# Designing a nanobody against Viral A-type inclusion protein

The target is Viral A-type inclusion protein from Mucilaginibacter.

Target sequence: MKHLPILALIALLFFSCKDNTRDEKALLSDILKVHDKVMMKDEALMKNKSRVDSLLKLPAKDTTEKAALKSIGMKLTAADDTMGSWMNKFQTDMSGKSHDEVIKYYTDQKKQVMAVDSLVNTAISDADKYFSTHK

Starting nanobody, numbered sequentially: QVQLVETGGGSVQAGDSLTLSCAASERIDDFLIMGWYRQVPGKEREPVAALLTIPDKTNYADSVEGRFTISRDNAKNTMYLRMSSLKPEDTAVYYCAALYYDEDSGLQDYWGQGTQVTVSS

Predicted starting complex, target first:
């Protein structure tokens, strides 16, 4: 009597279903950790952007200073726009997606949010350096 | 290694149009930001136009808005700057620039060699 193959097949199906989402959840966790880091920097980004925008409205005493502020301002604006767009477009509801589709999406999104975090950090750092040397 | 190559510079008269090209060694969507800077001898580089890939959005310096258009051809990995209604004040070396995110190296700046645009009265 060969009743063991049926039970082993059922057990394999349960293990396969349970293990199928572990990589998906790990990628999502990594994405959300970076997301939280980026969100903590929103205030510093907005403060620097506001300060640069205010200085650009004043009469320029030095055209070299104004060119540097324009460059810093464009990068701060780009960081704010990129962060906001990524936040609005990122989806966690993967209903109806295959495992491979979810892994591809989260892998792509992990790269994107790491790039966003790096852009935000660089924009803030560039602004902070400028202000520390141009009181 | 990311490479950017500008072409299309030259001498034109005020009121003319000129289109610059920036051929990239990577897909445009793999960059975070691409853009154009310009530099007059003895002055700092200044931003002219930027193309964000997240979102797909363009930004322009006040001095060129309405006259210059940044665009891309994804199939050719090429970004363009169409410059219309050129003025003598637009005379400069134009640089293609890009921010590329590499998982190992982080965020990296890349610059082209520059291309001269000269606008005569």
């Amino acid at each position: 009597m060969k009743h063991l193959p049926i039970l082993a097949l059922i057990a394999l199906l349960f293990f396969s279903c349970k293990d199928n989402t572990r990589d998906e959840k790990a990628l999502l966790s990594d994405i959300l950790k970076v997301h939280d880091k980026v969100m903590m920097k929103d205030e510093a980004l907005m403060k620097n952007k506001s300060r640069v925008d205010s200085l650009l409205k004043l009469p320029a005493k030095d055209t070299t200073e104004k060119a540097a502020l324009k460059s810093i301002g464009m990068k701060l604006t780009a960081a704010d726009d990129t962060m906001g767009s990524w936040m609005n477009k990122f989806q966690t509801d993967m209903s109806g997606k295959s495992h491979d589709e979810v892994i591809k999406y989260y892998t792509d999104q992990k790269k994107q949010v790491m790039a966003v975090d790096s852009l935000v950090n660089t924009a803030i750092s560039d602004a902070d350096k400028y202000f520390s040397t141009h009181k | 290694q990311v490479q950017l190559v500008e072409t299309g510079g030259g001498s034109v008269q005020a009121g003319d149009s000129l289109t610059l090209s920036c051929a990239a060694s990577e897909r445009i969507d793999d960059f975070l930001i691409m853009g154009w800077y310009r530099q007059v001898p003895g002055k700092e580089r200044e931003p002219v136009a930027a193309l964000l890939t997240i979102p797909d959005k363009t930004n322009y310096a006040d001095s060129v808005e309405g006259r210059f258009t940044i665009s891309r051809d994804n199939a050719k990995n090429t970004m363009y700057l169409r410059m219309s209604s050129l003025k003598p004040e637009d005379t400069a070396v134009y640089y293609c620039a890009a921010l590329y995110y590499d998982e190992d190296s982080g965020l990296q700046d890349y610059w082209g060699q520059g291309t001269q645009v000269t606008v005569s009265s």

All structures here are modelled, so every effect on binding is a prediction rather than a measurement.

## Ile33 to Val and Leu52 to Ile

With the starting design as the baseline, is this variant a gain or a loss for binding?

Result: Seemingly neither; the prediction is a wash. In CDR1, the shorter Val33 leaves the target's Leu119 and only grazes its Ala78. In CDR2, Ile52 keeps the target's Ala78 and adds Asp81. These changes may offset each other, and the baseline stays.

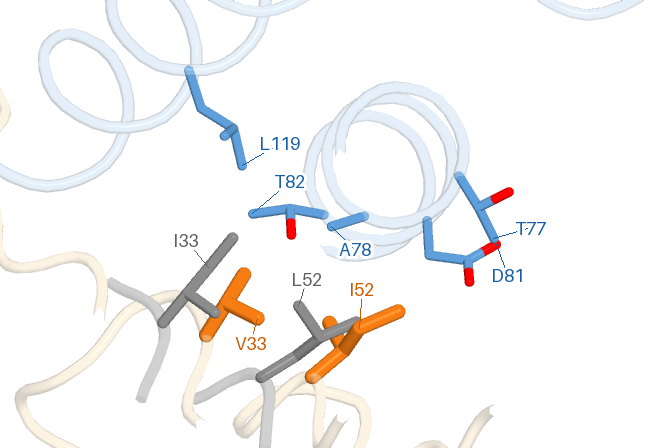
Leu52 to Ile and Ile33 to Val near target Ala78, Asp81 and Leu119, with old side chains gray, new ones orange and target residues blue. The close-ups each come from a single predicted structure, whose polar contacts are dashed; some don't hold up in repeat predictions, and the text doesn't count them.

## Leu32 to Gly

Should this variant be considered a downgrade from the baseline?

Result: Yes, a large predicted downgrade. Leu32 in CDR1 rests against the target's Ala115 and Leu119, and with glycine no reliable complex emerges. Removing the side chain probably costs a hydrophobic anchor and may loosen the loop.

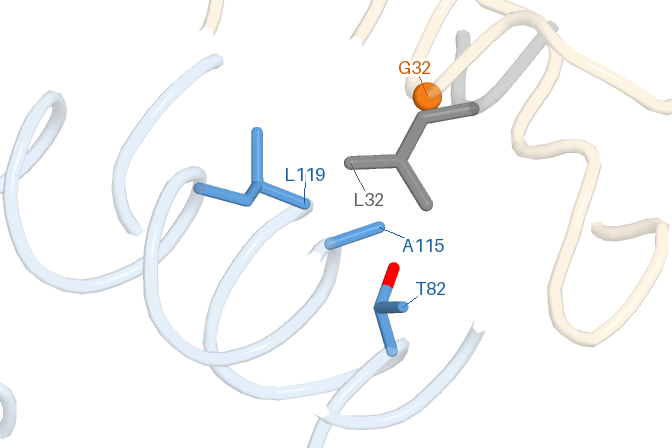
Leu32 to Gly, with target Thr82, Ala115 and Leu119.

## Glu103 to Trp

Does this mutation improve or worsen binding?

Result: Neither; it looks neutral in the model. Glu103 in CDR3 has no lasting contact, whereas tryptophan lies against the target's Lys110, Lys111 and Met114. The added contact brings no evident benefit, so glutamate stays.

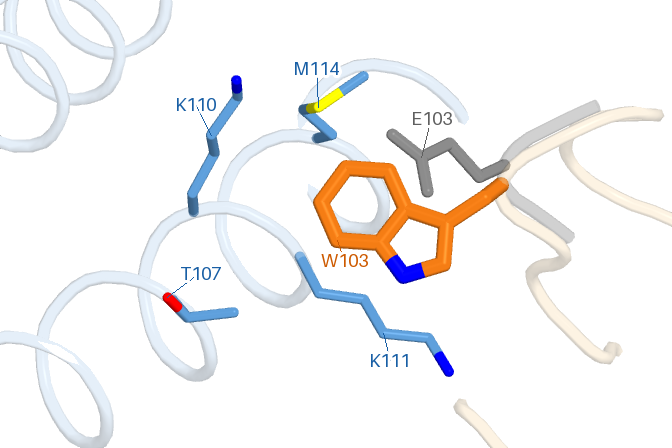
Glu103 to Trp, with target Lys110, Lys111 and Met114.

## Leu52 to Phe and Leu107 to Val

Is complex formation favored or disfavored by this pair?

Result: Disfavored, by prediction. Phe52 adds the target's Asp81 to its Ala78 contact, while Val107 in CDR3 keeps the target's Ser118 but loses Leu119. Lost hydrophobic contact or an awkward ring could be responsible, and new polar bonds from the binder's framework do not compensate.

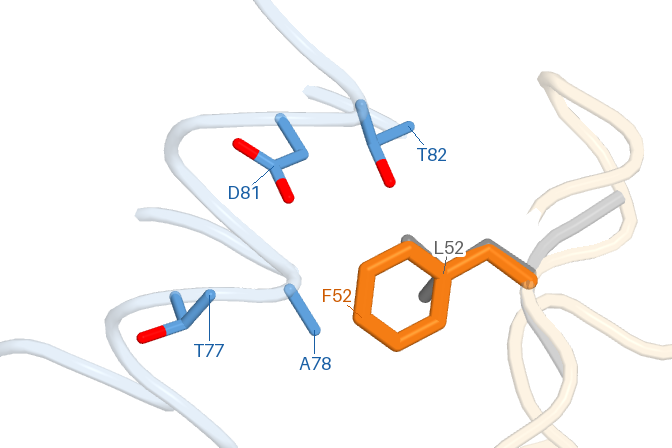
Leu52 to Phe, with target Ala78 and Asp81.

## Ile54 to Val

Would you call this variant a gain or a loss?

Result: A predicted loss. Ile54 in CDR2 nestles against the target's Thr82 and Gln112. Valine keeps the backbone hydrogen bond to Thr82 but loses the packing against both, suggesting that it is too short.

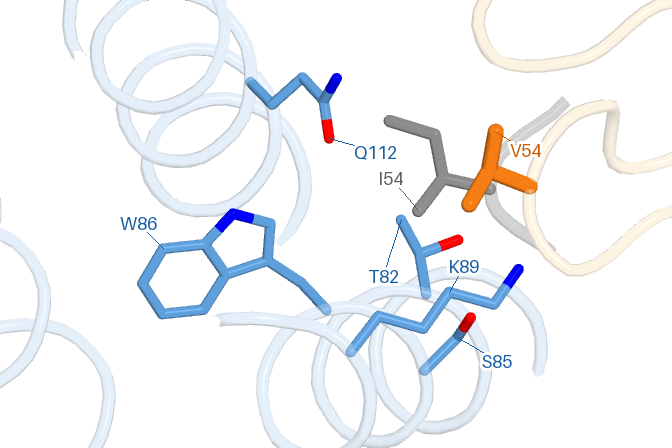
Ile54 to Val, with target Thr82 and Gln112.

## Pro55 to Ala

Is this variant a step down from the baseline?

Result: No, a predicted upgrade, and it becomes the baseline. Pro55 in CDR2 presses on the target's Asp81 and Ser85, while alanine only brushes that area. The binder's neighboring Ile54 now also reaches the target's Trp86, and its backbone hydrogen bond moves to the target's Lys89. Removing proline's rigid ring may let the loop settle better.

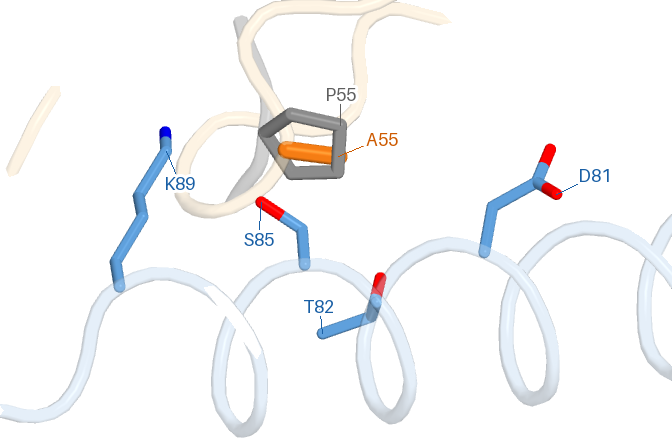
Pro55 to Ala, with target Asp81, Thr82, Ser85 and Lys89.

## Ile54 to Thr and Leu107 to Val

Do these mutations strengthen or weaken binding?

Result: They weaken it greatly in the model. Thr54 keeps the backbone bond to the target's Lys89 but gives up packing on Thr82, Trp86 and Gln112. Val107 still meets the target's Ser118, while the binder's Leu32 loses the target's Leu119. A short, polar residue at 54 is a plausible cause, though its effect is not isolated.

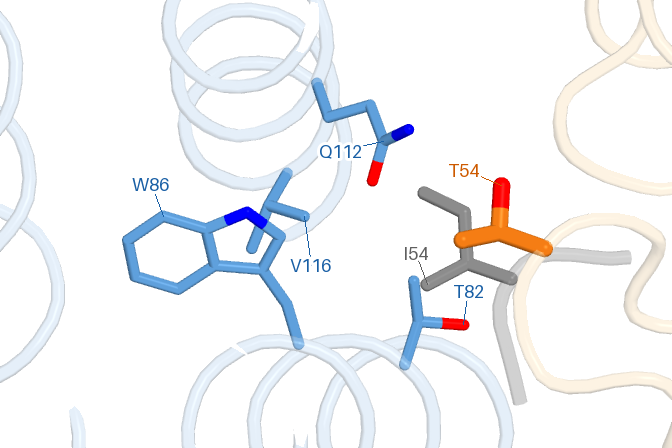
Ile54 to Thr, with target Thr82, Trp86 and Gln112.

## Glu103 to Trp, with Ala55 in place

Does tryptophan favor or disfavor the complex on this baseline?

Result: Neither; predicted binding is about the same. Glu103 now touches the target's Lys111, and tryptophan extends that contact to Lys110 and Met114. Covering flexible, probably exposed side chains may be worth little, and glutamate again stays.

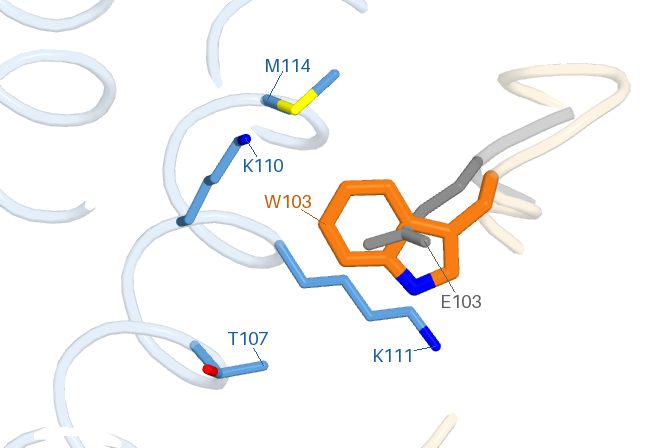
Glu103 to Trp, with target Lys110, Lys111 and Met114.

## Ala55 to Lys

Is lysine here a gain or a loss?

Result: A large predicted loss. Ala55 sits lightly by the target's Asp81, Thr82, Ser85 and Lys89, and with lysine the model finds no dependable binding position. The long, positive side chain may crowd the site or repel the target's Lys89.

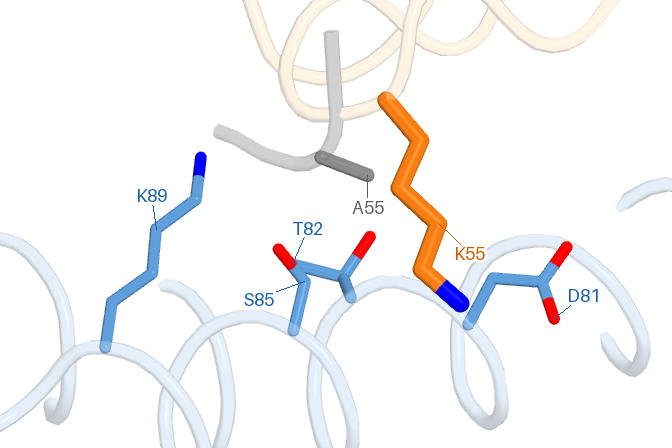
Ala55 to Lys, with target Asp81, Ser85 and Lys89.

## Leu32 to Arg and Tyr101 to Asp

Should we count this variant as a downgrade?

Result: Yes, a severe one by prediction. Leu32 covers the target's Ala115 and Leu119, and Tyr101 in CDR3 covers its Met114, Ala115 and Ser118. With both replaced, no convincing complex forms. Burying charges on this largely nonpolar patch is probably costly, but neither mutation can be blamed alone.

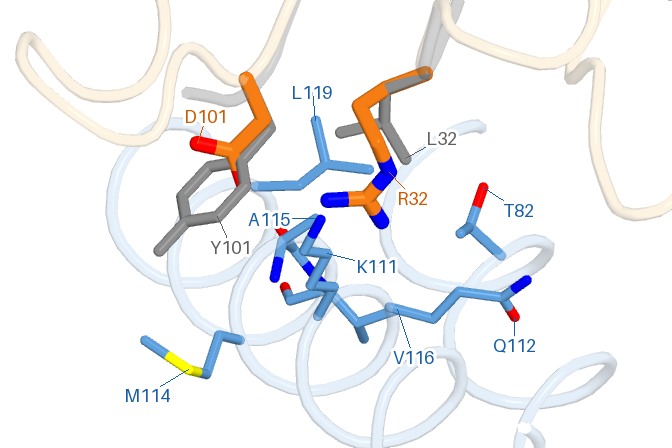
Leu32 to Arg and Tyr101 to Asp, laid onto the baseline's pose near target Met114, Ala115 and Leu119.

## Thr53 to Ile and Ile54 to Leu

Does this CDR2 pair improve or worsen binding?

Result: It improves predicted binding, and both mutations join the baseline. Residue 53 has no stable target contact before or after. Leu54 keeps the target's Thr82 and Gln112 and the backbone bond to Lys89, but drops Trp86. The binder's Tyr101 gains the target's Lys111. These contacts do not clearly explain the improvement.

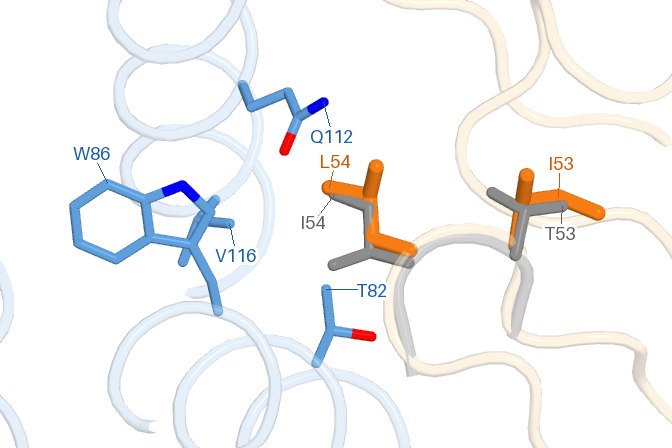
Ile54 to Leu and Thr53 to Ile, with target Thr82, Trp86 and Gln112.

## Asn59 to Leu and Leu99 to Val

Is the complex favored or disfavored in this variant?

Result: Favored in the model, so both mutations are carried forward. Asn59 in CDR2 only skims the target's Met74, Thr77, Ala78 and Asp81, whereas leucine packs against Met74, Thr77 and Ala78. Val99 in CDR3 gives up a faint touch on the target's Leu119. Elsewhere, the binder's Glu46 forms a salt bridge with the target's Lys70, and the binder's Leu107 reaches the target's Thr122. Better hydrophobic coverage at 59 is a likely contributor, though it is not tested alone.

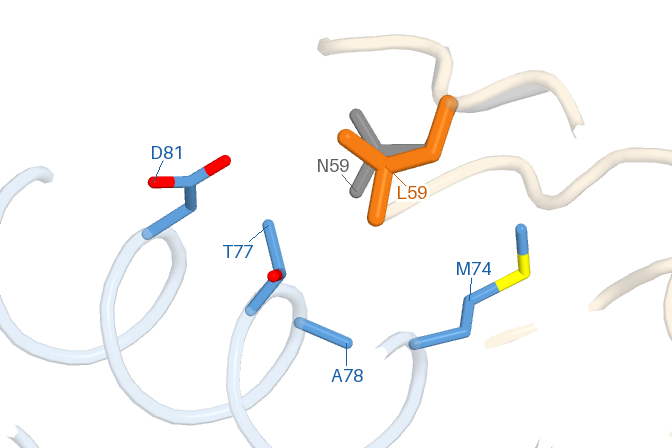
Asn59 to Leu, with target Met74, Thr77 and Ala78.

## Leu54 to Trp and Leu107 to Asn

Does this variant amount to a gain or a loss?

Result: A predicted loss. Trp54 trades the target's Thr82 for Ala115 and adds a backbone bond to Ser85. Asn107 hydrogen-bonds to the target's Ser118 but loses Thr122, and the binder's Tyr101 slips off that serine. The new hydrogen bonds apparently do not repay the disturbed packing.

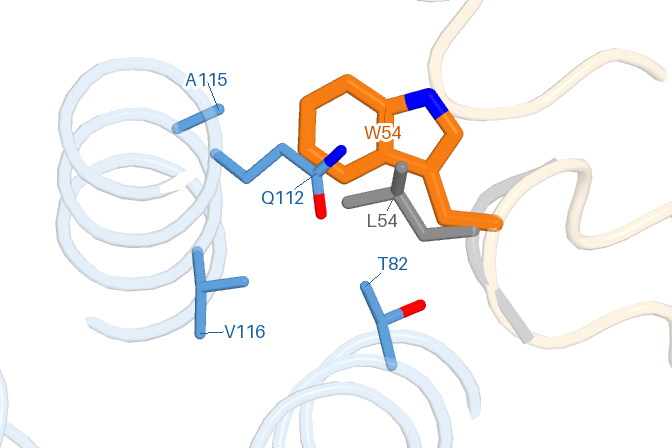
Leu54 to Trp, with target Thr82, Gln112 and Ala115.

## Ala50 to Thr and Leu59 to Val

Does this variant fall below the baseline?

Result: Yes, it is a predicted downgrade. Residue 50 in CDR2 only grazes the target's Met74 either way. Val59 holds the target's Met74 but loses Thr77 and Ala78, which suggests that leucine's reach matters, although Thr50 may share the blame.

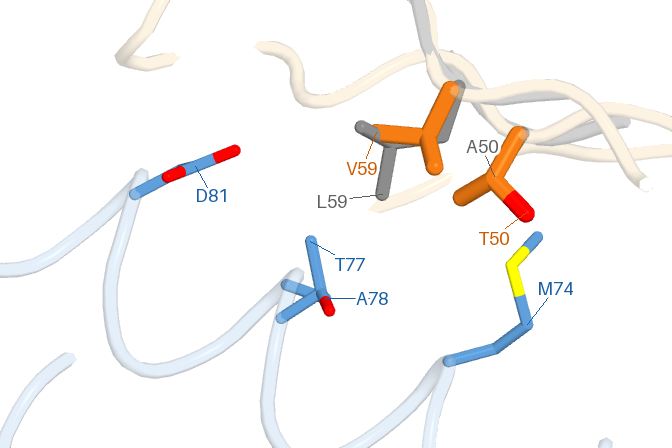
Leu59 to Val and Ala50 to Thr, with target Met74, Thr77 and Ala78.

## Leu32 to Ile and Leu52 to Tyr

Do these mutations help or hurt binding?

Result: They hurt predicted binding badly. Ile32 retains the target's Ala115 and Leu119, while Tyr52 keeps its Ala78 but loses Asp81. The binder's framework also suffers: Glu46 loses its salt bridge, and Pro47 leaves the target's Lys70 and Ser71. The bulky ring or the altered branching may shift the whole nanobody.

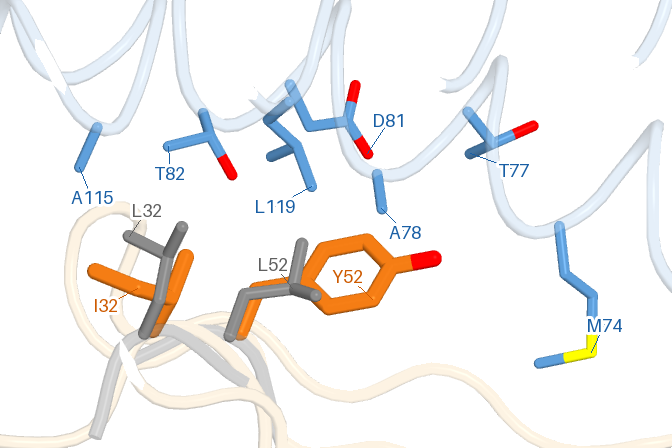
Leu52 to Tyr and Leu32 to Ile, with target Ala78, Asp81, Ala115 and Leu119.

## The final design

The best design carries Thr53 to Ile, Ile54 to Leu, Pro55 to Ala, Asn59 to Leu and Leu99 to Val. Its predicted binding is far better than the starting design's, and its interface is modelled with confidence.

Final sequence: QVQLVETGGGSVQAGDSLTLSCAASERIDDFLIMGWYRQVPGKEREPVAALLILADKTLYADSVEGRFTISRDNAKNTMYLRMSSLKPEDTAVYYCAAVYYDEDSGLQDYWGQGTQVTVSS

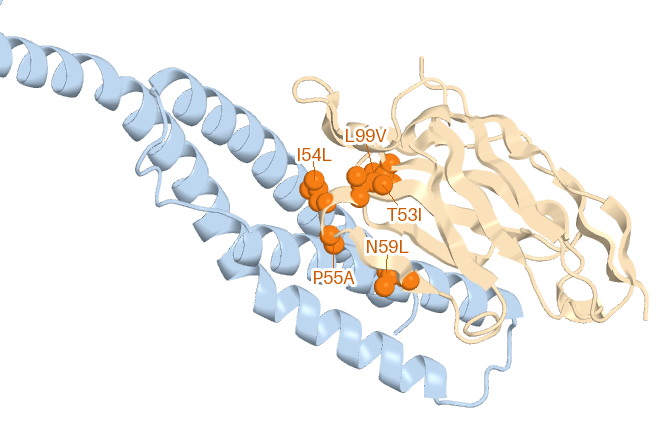
The final complex, with the target pale blue, the binder pale orange and side chains that differ from the start as orange spheres.

## What this target wants from a binder

The predictions favor nonpolar side chains fitted to two helical stretches. On one, the binder's Leu32, Ile33, Tyr101 and Leu107 cover the target from Lys111 to Thr122, centered on Ala115 and Leu119. On the other, the binder's Leu52, Leu54 and Leu59 cover the target from Met74 to Thr82, with Leu54 also reaching across to Gln112. A small alanine suits binder position 55.

Polar contacts complete the modelled interface: binder Glu46 with target Lys70, binder Lys57 with target Asp81, and the binder's Leu54 backbone with target Lys89.

The predictions argue against glycine at binder position 32, valine at 54 and lysine at 55. Paired mutations also caution, less certainly, against charges at 32 and 101, aromatic rings at 52 and 54, and shorter or polar residues at 59 and 107. Extra contact alone, as with tryptophan at 103, brings no predicted gain.